User: The surface this minibinder covers combines strands, helices and loops of a type II toxin-antitoxin system RelE/ParE family toxin from Lachnospiraceae.

Target: MKRVEYSQLVKRKLLNLKMYIIEKYGEKKAKEIMTSITDRVDLLGSNEESGVSISRMYDIETDYWYIFTNHNYFIYRIEEQKVFIVQMFNEKEDFMMKLFGISGRTQESIDYWGE

Starting binder: MSDEELIELVKELLRTAKEKGANTSAALGLAMYMMSGKAPESEVREGIDNPEKIEEVDKEVDAMLR

This is the structural model for those sequences.
Amino acid sequence: MKRVEYSQLVKRKLLNLKMYIIEKYGEKKAKEIMTSITDRVDLLGSNEESGVSISRMYDIETDYWYIFTNHNYFIYRIEEQKVFIVQMFNEKEDFMMKLFGISGRTQESIDYWGE
Amino acid sequence: MSDEELIELVKELLRTAKEKGANTSAALGLAMYMMSGKAPESEVREGIDNPEKIEEVDKEVDAMLR
Repeated sequence: MKRVEYSQLVKRKLLNLKMYIIEKYGEKKAKEIMTSITDRVDLLGSNEESGVSISRMYDIETDYWYIFTNHNYFIYRIEEQKVFIVQMFNEKEDFMMKLFGISGRTQESIDYWGE
Repeated sequence: MSDEELIELVKELLRTAKEKGANTSAALGLAMYMMSGKAPESEVREGIDNPEKIEEVDKEVDAMLR
């Protein structure tokens, strides 16, 4: 089992997300959502290959992977001693789509028509 | 710089690394730091201009941001 380490950027984005949810929906809802996120992300410590391999999905040789949970992409790399969560994007930030062609709707359309 | 310009710069870094046989994992790491505002544009452009140094540049930026 490897440690899951979050970059300072991801820690800050998670704090900002938590504060946003508290303001809009209250502290109880924020705790539920943040716990769901960290429970999913922390599972990478015991199953580091449960995400999507960017190298396998795209023609780029890399040790970066991603998961999607609670409307956010988490990009991580697998290191010898830890799983490092390097970046986080909300699903409405178009970076994953623009960079890799990834979105829930786009992926569903490709699967449906790609046969 | 605009989000579109940022995306195009990141794509150029990745494309250049792949075409020149450089360390594409390091290039993607640098791209992730650039998209977070944690890596200066000049470091990304240096990687594009000198693909053989991408790993060194990524390692320096990664060390500053961990």

How do they meet?

Model: The binder's second helix lays Leu28, Met32 and Met35 against a largely hydrophobic patch including target Tyr64, Ile75 and Phe89. Its first helix covers target Phe95 and Leu99, and its C-terminal end forms salt bridges. All structures and outcomes here are computed predictions, untested by experiment. Each design alters the parent, the best binder so far.

User: What happens with Lys11 to Leu and Arg66 to Glu?

Model: This design comes out behind in the prediction, with no reliable placement on the target. In the parent, Lys11 hydrogen-bonds to the backbone of target Lys98, and Arg66 pairs with target Glu79. Neither replacement can supply the same interaction, so either loss might matter.

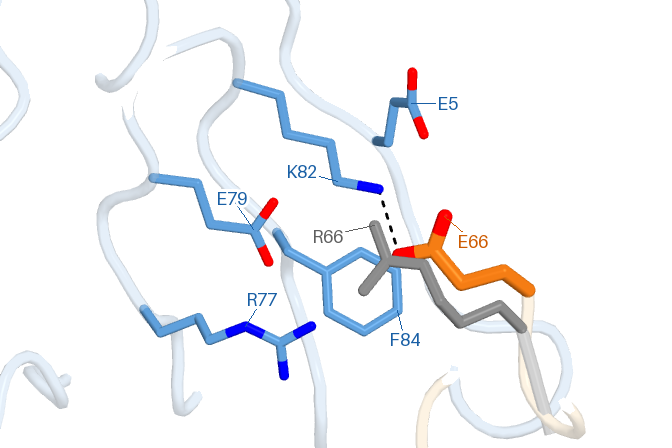
Arg66 to Glu near target Arg77, Glu79 and Phe84, with the old side chain gray, the new orange and target residues blue. In every panel, a dashed line is a polar contact in that particular model; the text goes by what most predictions agree on, which may be fewer bonds.

User: And Thr24 to Phe with Ser36 to Leu?

Model: The pair is expected to hurt badly. The parent's Thr24 hydrogen-bonds to the backbone of target Glu61, while its Ser36 rests against target Leu9. Larger hydrophobic groups may fit poorly, but the pose is too uncertain to tell.

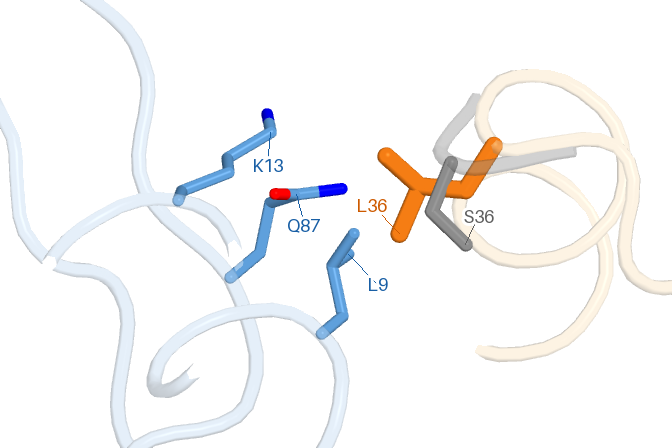
Ser36 to Leu, overlaid on the parent's pose, beside target Leu9, Lys13 and Gln87.

User: What about Val10 to Tyr and Gly29 to Ile?

Model: In the prediction it falls far behind. The parent's Val10 touches target Leu99, and its Gly29 only grazes target Tyr64. A large ring at 10 or a beta-branched residue at 29 might disturb the helices' packing, though no dependable pose shows this.

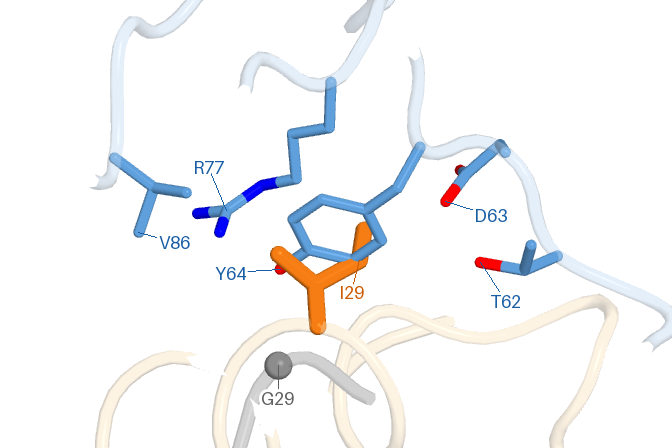
Gly29 to Ile, overlaid on the parent's pose, near target Tyr64 and Val86.

User: How do Lys11 to Tyr and Thr24 to Gln fare?

Model: They come out about level, so the parent stays. Binder Tyr11 keeps the hydrogen bond to the backbone of target Lys98, adds one to that of Leu99 and reaches Tyr112. Binder Gln24 lies against target Ile60 but gives up the Glu61 bond. Gains and losses may cancel.

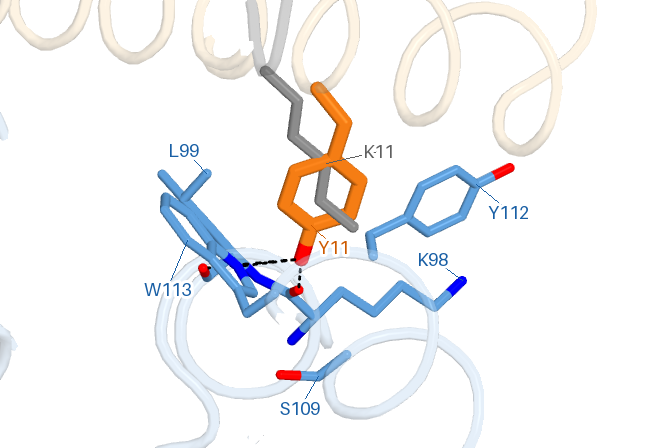
Lys11 to Tyr beside target Lys98, Leu99 and Tyr112.

User: Tyr33 to Asn with Arg66 to Val?

Model: These substitutions are expected to hurt greatly, and the binder's position becomes uncertain. They remove a ring lying on target Val86 and the arginine that meets target Glu79 and Phe84. The shorter replacements may not reach those partners.

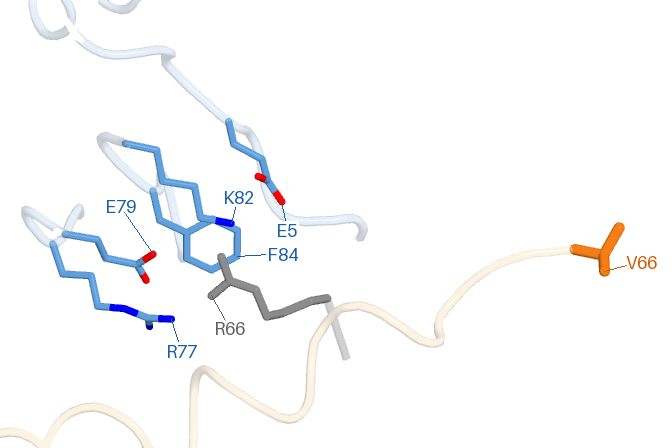
Arg66 to Val, overlaid on the parent's pose, near target Glu79 and Phe84.

User: What of Thr24 to Ile and Ser36 to Met?

Model: That design lands far behind in the prediction, without a trustworthy pose. Both positions lose a hydroxyl. Since the binder tolerates glutamine at 24 without the bond to target Glu61, suspicion leans toward position 36, although isoleucine could also contribute.

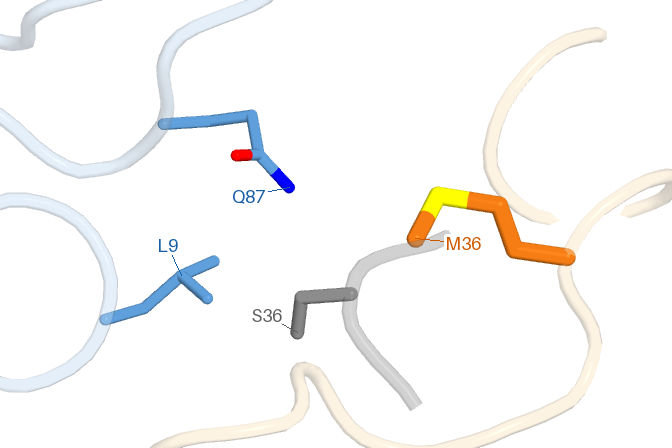
Ser36 to Met, overlaid on the parent's pose, beside target Leu9 and Gln87.

User: And Glu4 to Asp with Asp62 to Ser?

Model: The prediction is essentially unchanged, and neither is kept. Binder position 4, previously without a steady partner, gains a salt bridge to target Lys98, while position 62 loses its bridge to target Arg77. One plausibly offsets the other.

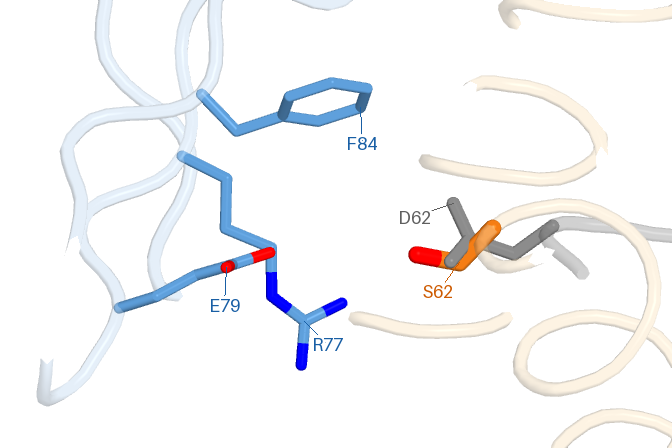
Asp62 to Ser near target Arg77, Glu79 and Phe84.

User: What do Leu28 to Phe and Glu46 to Phe do?

Model: They come out ahead in the prediction, making a new parent. Binder Phe28 retains leucine's contacts with target Ile54, Thr62 and Tyr64 and also reaches Phe100, suggesting that the ring fills this hydrophobic pocket better. Binder position 46 has no steady target contact before or after, though its contribution cannot be excluded.

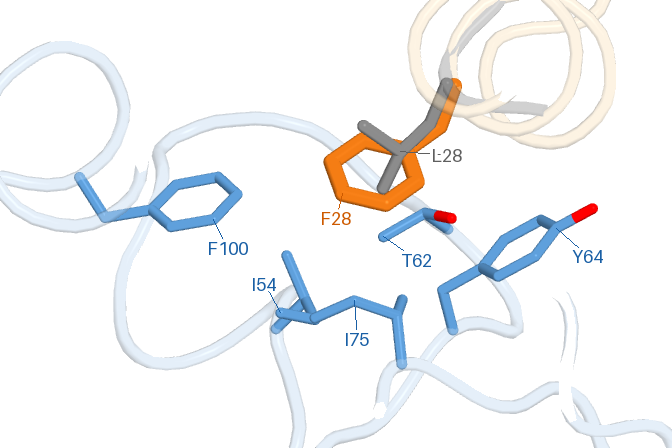
Leu28 to Phe among target Ile54, Tyr64 and Phe100.

User: From there, Phe28 to Leu and Ser36 to Thr?

Model: Together they are expected to hurt severely, leaving no reliable pose. The ring that reaches target Phe100 is gone. Yet the starting binder docks with Leu28, so threonine's extra methyl near target Leu9 may share the blame.

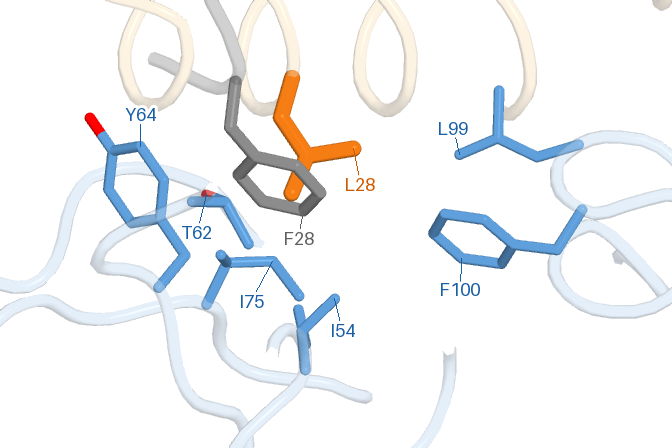
Phe28 to Leu among target Ile54, Tyr64 and Phe100.

User: And Phe28 to Leu with Gly37 to Gln?

Model: This comes out far behind in the prediction and cannot be placed with confidence. Losing the ring probably weakens packing, but the parent's Gly37 has no steady target contact, and the contacts do not explain so large a drop.

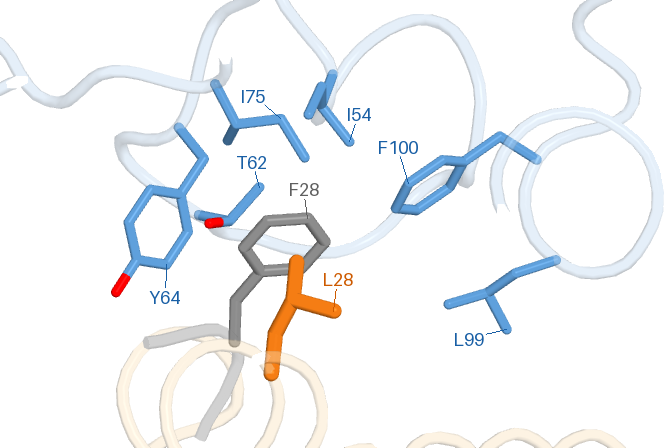
Phe28 to Leu beside target Thr62, Tyr64 and Phe100.

User: How about Gly37 to Met and Asp62 to Glu?

Model: The pair is expected to help greatly, and both carry forward. Binder Glu62 keeps the salt bridge to target Arg77 and adds a hydrogen bond to Tyr64, presumably through its longer reach. Binder Met37 finds no steady partner but may stabilize the helix better than glycine. Meanwhile, binder Ser36 leaves target Leu9 to hydrogen-bond with Lys13 and Gln87. Neither substitution can take sole credit.

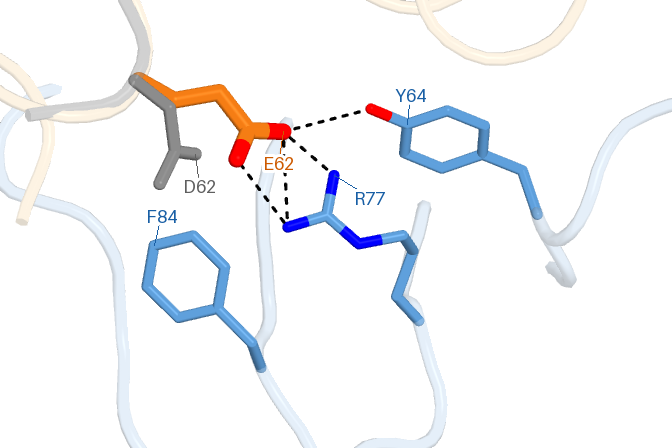
Asp62 to Glu near target Tyr64, Arg77 and Phe84.

User: Phe28 to Val with Ser36 to Val?

Model: The prediction puts this far behind, with an unresolved pose. Valine lacks both the ring's reach toward target Phe100 and the hydroxyl that bonds to target Lys13 and Gln87. Its branching may also destabilize the helix.

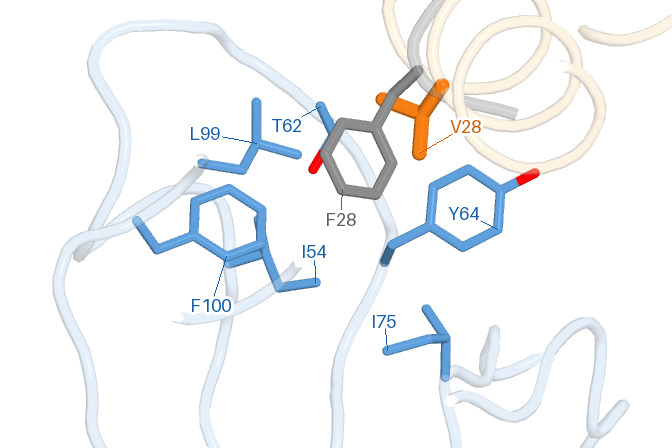
Phe28 to Val, overlaid on the parent's pose, among target Ile54, Tyr64 and Phe100.

User: What happens with Leu65 to Met and Arg66 to Ala?

Model: They are expected to hurt a great deal. The parent's Leu65 makes a backbone hydrogen bond with target Gln8 and touches Leu9, while its Arg66 engages target Glu79 and Phe84. Both replacements merely brush target Gln8, suggesting that the binder's tail loses its anchorage.

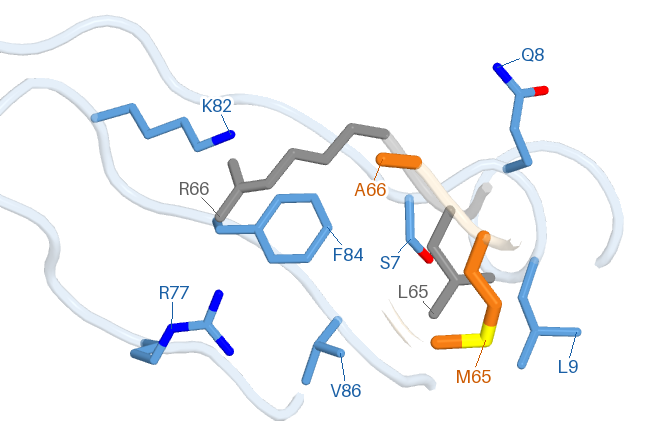
Leu65 to Met and Arg66 to Ala near target Gln8, Leu9 and Phe84.

User: And Gly29 to Phe with Met35 to Tyr?

Model: This design comes out ahead in the prediction and becomes the parent. Binder Phe29 lies against target Tyr64 and Val86, where glycine offers almost nothing. Binder Tyr35 keeps target Phe95 and trades Leu99 for Phe89. Either ring may suit these aromatic neighbours, and bulk alone at 29 seems not to explain the earlier isoleucine design.

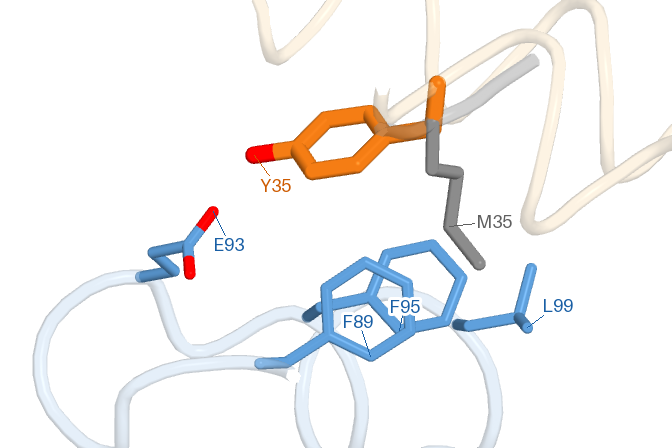
Met35 to Tyr beside target Phe89, Phe95 and Leu99.

User: What about Val10 to Leu and Asp58 to Gln?

Model: These are expected to help, and both are kept. Binder Leu10, like valine, only grazes target Leu99, and binder Gln58 newly brushes target Arg77, so direct contacts explain little. A subtle repositioning may matter: binder Leu14 now reaches target Phe100, and binder Phe28 meets target Ile60, although the first helix loses hydrogen bonds to the target.

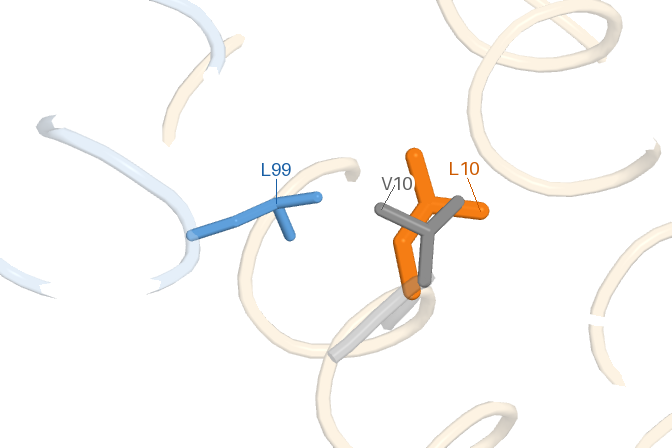
Val10 to Leu beside target Leu99.

User: Ser25 to Leu with Ser36 to Tyr?

Model: That pair comes out far behind in the prediction, with no credible placement. The parent's Ser25 hydrogen-bonds to target Asp63, and its Ser36 to target Lys13 and Gln87. Leucine's side chain cannot make such bonds, and tyrosine probably holds its hydroxyl too far out.

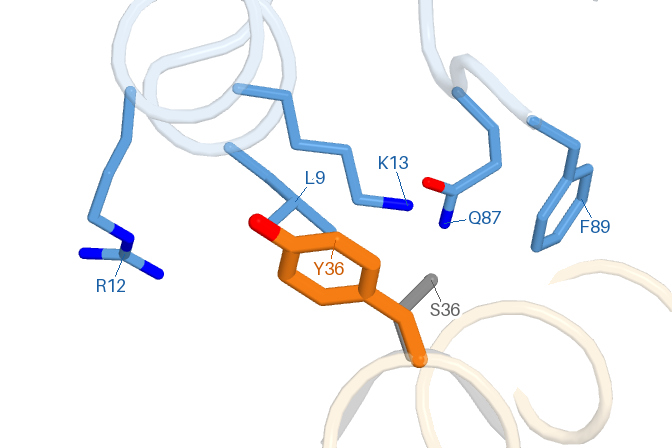
Ser36 to Tyr, overlaid on the parent's pose, near target Leu9, Lys13 and Gln87.

User: Which design is best overall?

Model: The one combining Val10 to Leu, Leu28 to Phe, Gly29 to Phe, Met35 to Tyr, Gly37 to Met, Glu46 to Phe, Asp58 to Gln and Asp62 to Glu. It comes out far ahead of the start in the prediction, with a confidently modelled interface.

Its sequence: MSDEELIELLKELLRTAKEKGANTSAAFFLAMYMYSMKAPESEVRFGIDNPEKIEEVQKEVEAMLR

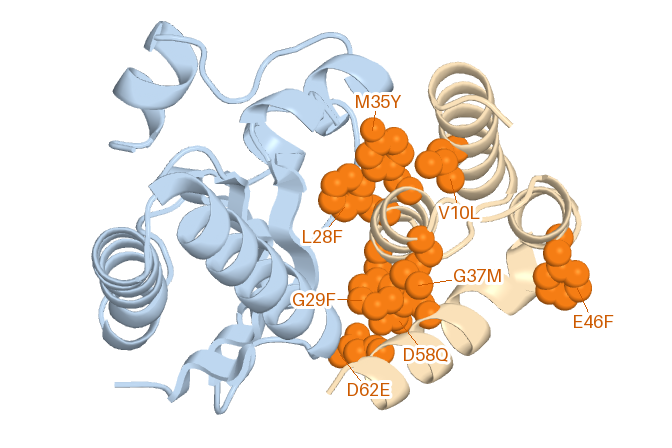
The final complex, with the target pale blue, the binder pale orange and side chains differing from the start as orange spheres.

User: What does this target want from a binder?

Model: The predictions favor a second helix with Phe28, Phe29, Met32 and Tyr35 covering the hydrophobic surface around target Tyr64, Phe89, Phe95 and Phe100, supported by binder Leu14. Small polar side chains flank that core: binder Ser25 for target Asp63, and binder Ser36 for target Lys13 and Gln87. Toward the tail, they favor Glu62 facing target Arg77, Leu65 beside target Gln8, and Arg66 bridging to target Glu5 and Glu79.

They disfavor designs that enlarge the binder's Ser36, shrink its Phe28 or replace its Arg66. Because the substitutions come in pairs, these preferences are inferred rather than isolated.